# Shaping a nanobody against a Tox-REase-5 domain protein

The target is a Tox-REase-5 domain-containing protein from Gordonia bronchialis, possibly just one domain of it. The binder is a nanobody of 119 residues.

Target sequence: MIAIGAARFDGRAPDGVLVSTFSGYDPKVTSAGTFTLSWPGTGEMVQRAQTQIRATSDPIRWVFDGKRAADAAVALLRSEGITGIQVVHVPA

Starting binder: QVQLVESGGGLVQAGGSLRLSCAASGIIFSINAMGWYRQAPGKERELVAGIDLGDGSTYYADSVKGRFTISRDNAKNTVYLQMNSLKPEDTAVYYCAAARPGSAFVDYWGQGTQVTVSS

Backbone model:
């Protein structure tokens, strides 16, 4: 656990990138490939992203164990105009 | 697979220097970052210094900035940690780590080398 101001991260990768992990998010992705605004987790991810990018200029990586969730998270961050977070899928 | 072999640890007096080495072997073209982590008794393992093997950019923890330098020998796939002005709080097991492109965190760990700084 790494804290930078209000932001929380699970660790730093060897290149210094700050990492947050997201497990089991695929079931929350709709058939349209999105996280809906009616699911509270959607707003929580947006708020987490905003908090993280405000707290540091260091590179940030979000890691999903599900491909559907990773793709939906990319779309979500893009739709919110949030840049500076690399989203990757790494199977568990 | 990639194997990481550390060397250079030992006992040193405060204010002294040590140079750690980490030699990578195996399928080494599959890794794009290397770094040094340390773990003191009762503490979480923390990244101390890291290097991007592509562009050479580096990261340092605030506690070691100005004292530690990470470097790479391109010819030997070896990274080094030059540790100067050592303090008792630098006492820890130091682990070499490596990651593949798109990795979540760390893909390969070394065995660790003990660094002990006496006051």

Numbering runs sequentially along each chain and follows no antibody scheme. The site centers on target Arg12 and Ala13, in a strand, and the loop residues Pro14 and Asp15, with Arg61, Val63 and Val90 on other strands. All structures here are modeled, and every outcome is a prediction drawn from them, not a measurement.

Each variant is built on and compared with the reference, the best design so far. Changes are always to the binder.

## Around the Arg12 strand

Problem: Binder Phe105, in CDR3, packs against target Arg12 and Ala13. Does F105I make this a weaker binder?

Solution: Not weaker, just about equivalent in the prediction, so the reference stays. Ile105 meets target Asp10, Gly11 and Val19 instead, while a few contacts elsewhere lapse. An aromatic ring seems dispensable here.

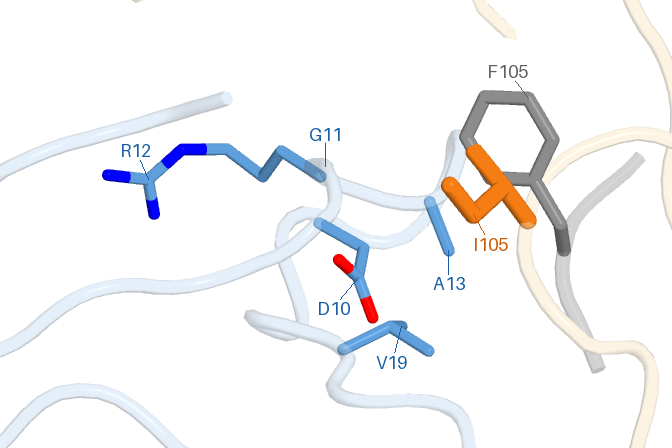
F105I beside target Asp10, Gly11, Arg12, Ala13 and Val19, with the old side chain gray, the new one orange and target residues blue. Only one of the repeated predictions is pictured each time, with dashes for its possible hydrogen bonds; the text counts only contacts that most of the models share.

Problem: Binder Tyr59, in CDR2, hydrogen-bonds to target Arg12 and packs against it and Gly16. In CDR3, Ala97 grazes target Pro14, and Phe105 lies on Arg12 and Ala13. Would Y59H, A97W and F105L together compromise the hold?

Solution: Yes, the predicted hold is far weaker, and no reliable pose emerges. Tryptophan may be too bulky at 97, but no single change can be blamed.

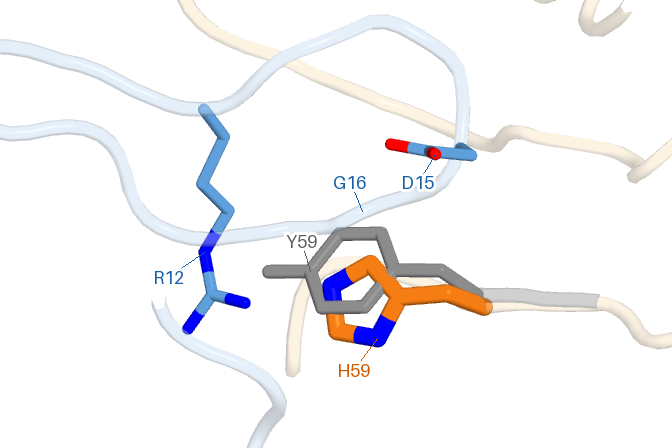
Y59H near target Arg12, Asp15 and Gly16, with the variant laid onto the reference's pose.

Problem: Tyr59 and Phe105 both contact target Arg12, while binder Gly102 brushes target Val88 and Val90. Do Y59T, G102A and F105W damage binding?

Solution: They do; predicted binding suffers, and the binder's placement is uncertain. Disturbing two partners of Arg12 at once may be responsible.

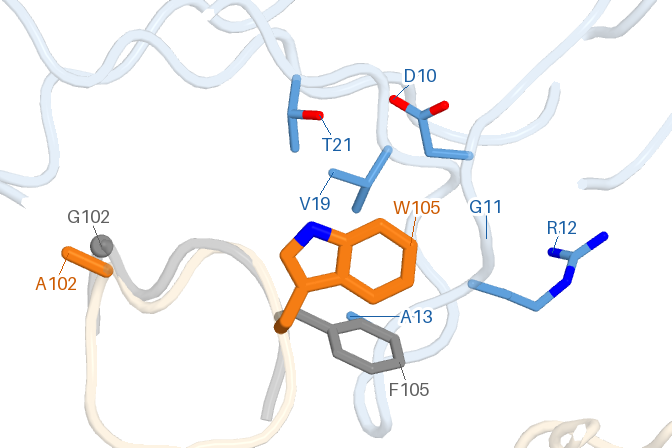
F105W and G102A with target Asp10, Gly11, Arg12, Ala13, Val19 and Thr21.

## The glycines facing Pro14

Problem: Binder Gly35, in CDR1, only skims target Pro14. What happens to binding with G35M?

Solution: Predicted binding gets much weaker, with no dependable pose. Methionine probably fills space that Pro14 needs.

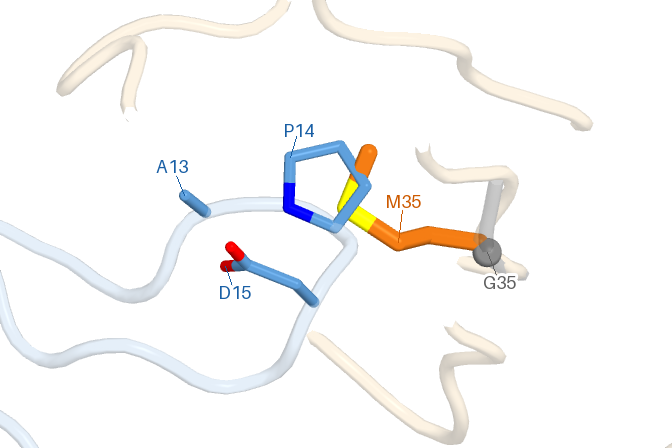
G35M near target Ala13, Pro14 and Asp15, overlaid on the reference's pose.

Problem: Binder Gly50, in CDR2, also lies at the edge of target Pro14. How would you characterize the outcome of G50Y?

Solution: Severely impaired binding is predicted, and the complex cannot be modeled with confidence. Both glycines may help by leaving a hollow for the proline: a faint contact need not mean spare room.

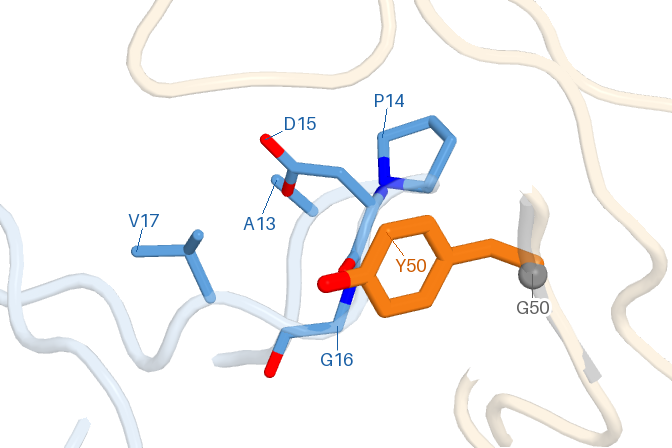
G50Y near target Ala13 through Val17, overlaid on the reference's pose.

## Along CDR3

Problem: The backbone of binder Ser103 hydrogen-bonds to target Arg61. Does S103A impair binding?

Solution: No; predicted binding is left essentially intact, and the reference stays. Ala103 only brushes Arg61 and Val90, and binder Ala104 slips off Val90. Neither the hydroxyl nor that hydrogen bond appears essential in this design.

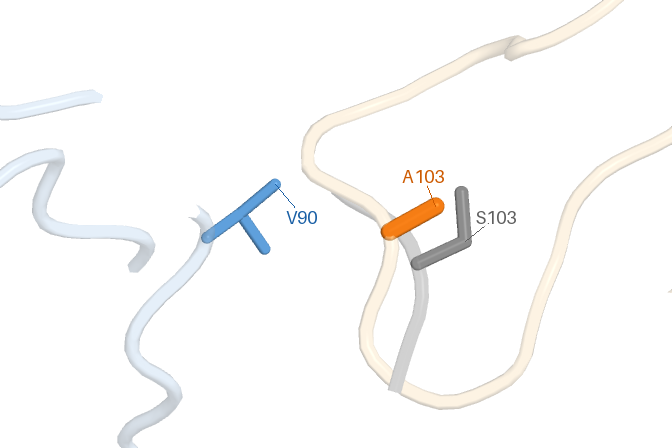
S103A beside target Val90.

Problem: Binder Ala104 rests on target Val63 and Val90. Does A104L make a weaker binder?

Solution: Yes, a far weaker one is predicted, without a trustworthy pose. Leucine suits valines chemically, but probably cannot fit where a methyl group sits.

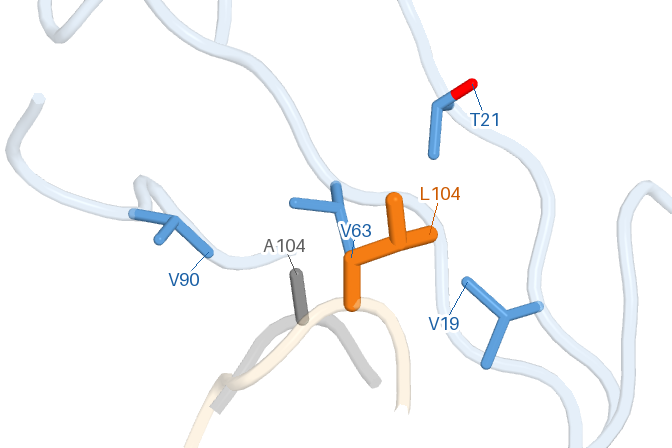
A104L with target Val19, Thr21, Val63 and Val90.

Problem: Binder Ala97 grazes target Pro14, Gly102 brushes Val88 and Val90, and Phe105 covers Arg12 and Ala13. Would A97G, G102I and F105L compromise the hold?

Solution: Unlikely; the hold is predicted to tighten, and this variant becomes the reference. Leu105 spans target Gly11, Arg12, Ala13 and Val19. Gly97 still grazes Pro14, and Ile102 lightly touches His89 and Val90. Binder Ser103 loses its Arg61 bond, and Ala104 its packing on both valines. Leucine's broader reach may help, but the credit belongs to the combination.

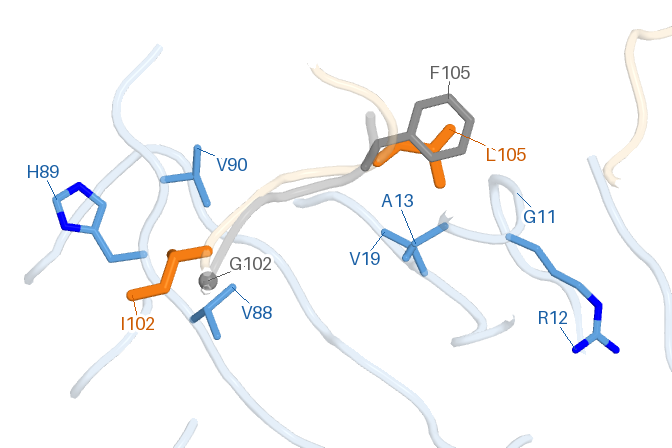
F105L and G102I with target Gly11, Arg12, Ala13, Val19, Val88, His89 and Val90.

Problem: Binder Gly97 makes only glancing contact with target Pro14. Does G97S damage binding?

Solution: It does; modeled binding suffers. Ser97 touches Pro14 just as lightly, so the contacts offer no explanation. Perhaps a hydroxyl is unwelcome in this tight, nonpolar spot.

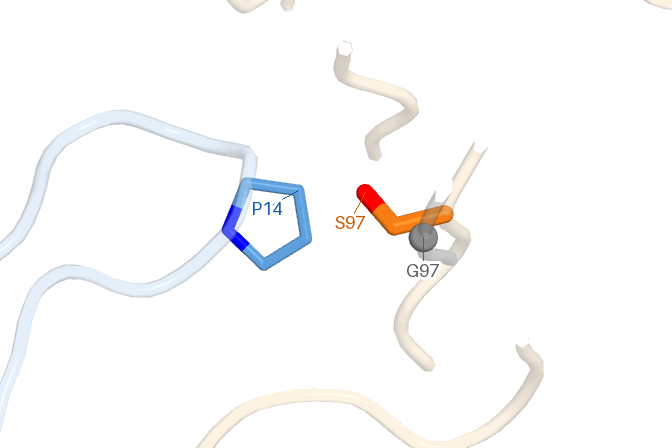
G97S beside target Pro14.

Problem: Binder Leu105 lies across target Gly11, Arg12, Ala13 and Val19. What happens with L105A?

Solution: Binding is expected to get much weaker. Ala105 loses all four partners and merely grazes Pro14, presumably because a methyl cannot reach the strands.

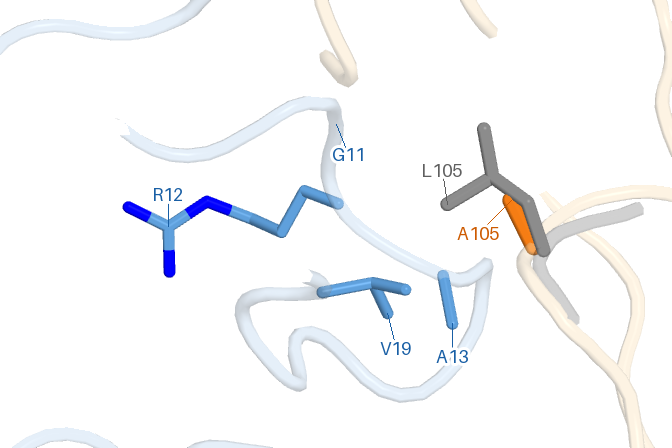
L105A with target Gly11, Arg12, Ala13 and Val19.

Problem: Starting again from Leu105 and the same four target partners, how would you characterize L105V?

Solution: Impaired binding is predicted, though less severely than with alanine. Val105 keeps Gly11 and Val19 but misses Arg12 and Ala13, and binder Ala33 leaves target Asp15. The position seems to need the bulk of leucine, isoleucine or phenylalanine.

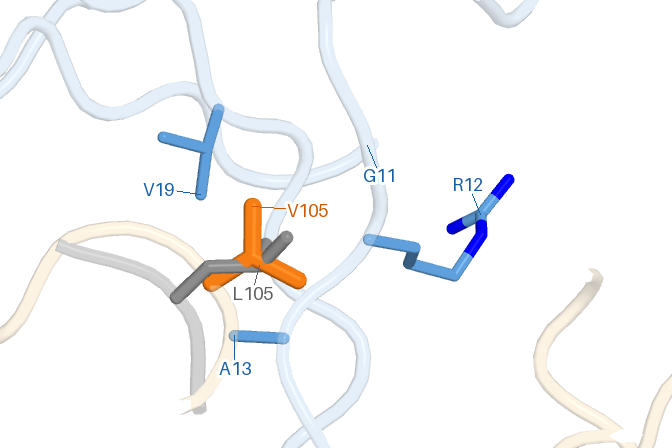
L105V with target Gly11, Arg12, Ala13 and Val19.

## Around Asp15 and Arg61

Problem: Binder Tyr59 hydrogen-bonds to target Arg12 and leans on it and Gly16. Does Y59E impair binding?

Solution: Yes, predicted binding is badly impaired, and no convincing pose remains. Glutamate could in principle pair with arginine, but it gives up the ring's packing and may be repelled by nearby target Asp15.

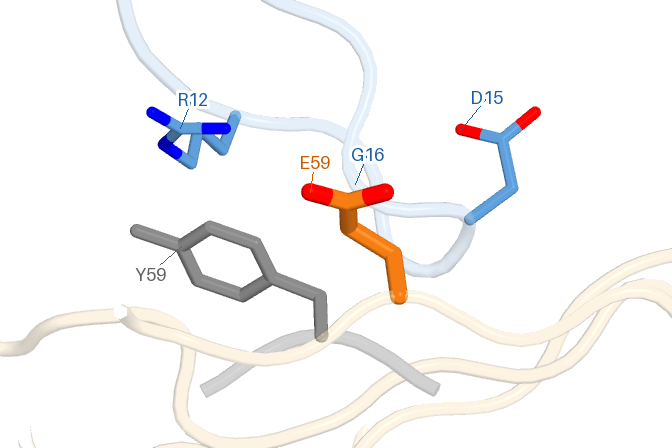
Y59E with target Arg12, Asp15 and Gly16.

Problem: Binder Ser103 now only skims target Arg61, Val63 and Val90. Does S103V make a weaker binder?

Solution: Not weaker; far stronger in the prediction, and this becomes the reference. The pose shifts. Val103 packs against Arg61 and hydrogen-bonds to it through its backbone. Binder Arg100 bonds to the backbone of target Pro91, and binder Pro101 settles on Val90. Tyr59 trades its Arg12 bond for packing on Asp15, while binder Ala33 leaves Asp15 and Glu44 releases target Met1. Branched valine may steady the loop while covering arginine's nonpolar stem.

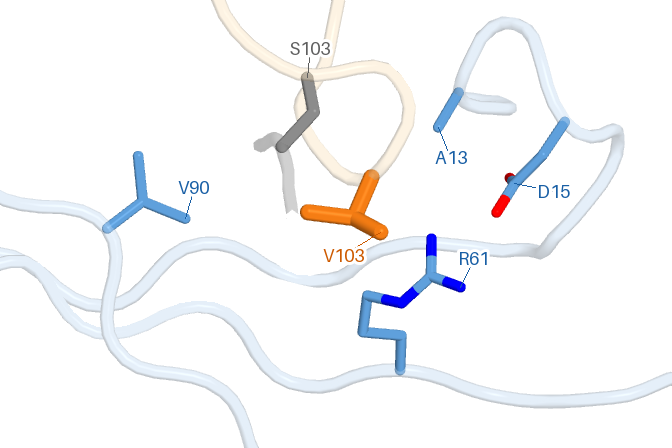
S103V with target Ala13, Asp15, Arg61 and Val90.

Problem: Binder Pro101 packs against target Val90. Would P101S compromise the hold?

Solution: Unlikely; the modeled hold tightens, giving a new reference. Ser101 only brushes target Pro14 and Val90, but its neighbor Ile102 gains a backbone-to-backbone hydrogen bond with target Asp15. Removing proline's rigid ring probably lets the loop make that bond.

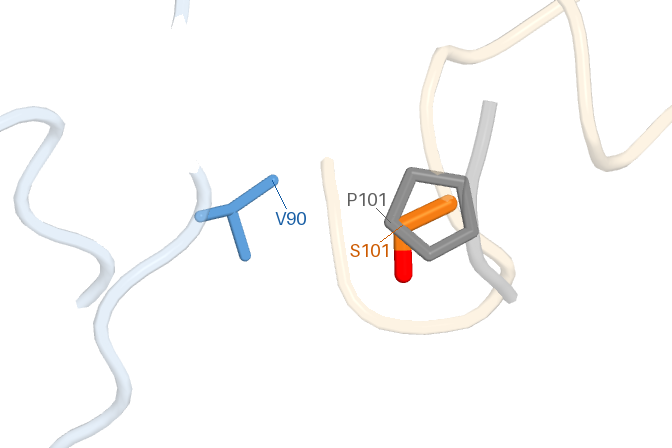
P101S beside target Val90.

Problem: Binder Met34, in CDR1, grazes target Pro14, and Tyr59 rests on Asp15. Binder Arg100 bonds to the target's Pro91 backbone and packs against Ala92. Do M34L, Y59H and R100Y damage binding?

Solution: They do; predicted binding suffers greatly. Leu34 still grazes Pro14, and His59 adds a bond to the Asp15 backbone and packing on Gly16, but Tyr100 finds no lasting partner. Losing arginine's anchor is a plausible cause, though it is not tested alone.

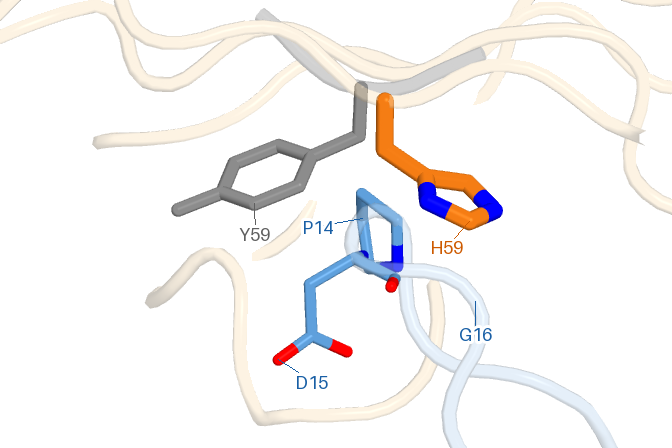
Y59H with target Pro14, Asp15 and Gly16.

Problem: Binder Met34 skims target Pro14, Ile102 packs against Pro14 and Asp15 and bonds to the latter, and Val103 holds Arg61. What happens with M34V, I102L and V103S?

Solution: Predicted binding gets much weaker. All three positions keep their contacts, while Tyr59 adds target Gly16 and Arg100 adds Val90, so contacts do not explain the loss. Reversing the earlier S103V change is a suspect, but either other change could contribute.

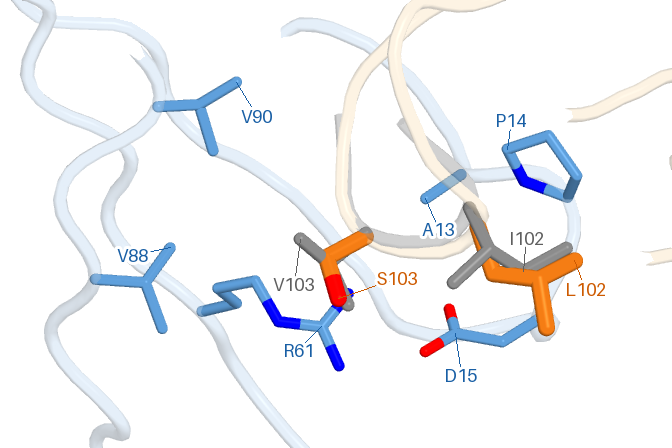
V103S and I102L with target Ala13, Pro14, Asp15, Arg61, Val88 and Val90.

## What the target asks of a binder

The best design carries A97G, P101S, G102I, S103V and F105L, all in CDR3. It is predicted to bind far better than the starting nanobody, with a confidently modeled interface.

Final binder: QVQLVESGGGLVQAGGSLRLSCAASGIIFSINAMGWYRQAPGKERELVAGIDLGDGSTYYADSVKGRFTISRDNAKNTVYLQMNSLKPEDTAVYYCGAARSIVALVDYWGQGTQVTVSS

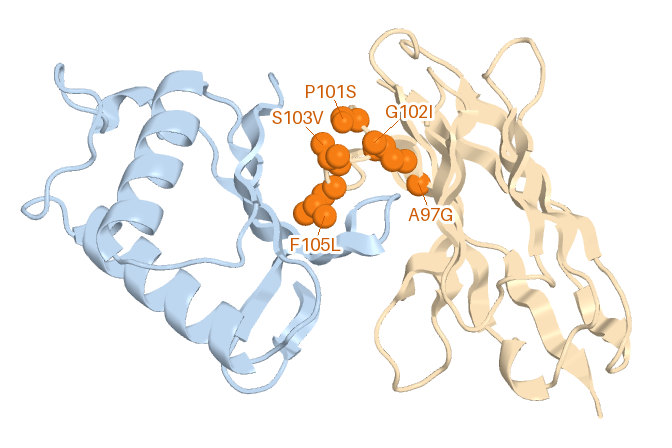
The final complex, with the target pale blue, the binder pale orange and side chains that differ from the start as orange spheres.

The predictions favor a snug hollow for target Pro14, lined by binder Ala33, Leu47, Ala99 and Ile102, with glycines at 35, 50 and 97. Binder Tyr37 bonds to the target's Arg12 backbone, and Tyr59 rests on Asp15. Every variant replacing Tyr59 fares worse, though only glutamate is tried alone.

In CDR3, they favor a sizable hydrophobic residue at 105, such as leucine, against target Asp10, Gly11, Arg12 and Val19, and valine at 103 against Arg61. Serine is preferred to proline at 101, apparently freeing Ile102 to bond with the Asp15 backbone. Arg100 looks worth keeping for its hold on target Pro91 and Ala92.

They disfavor bulk at 35, 50 and 104, serine at 97, a short side chain at 105 and glutamate at 59.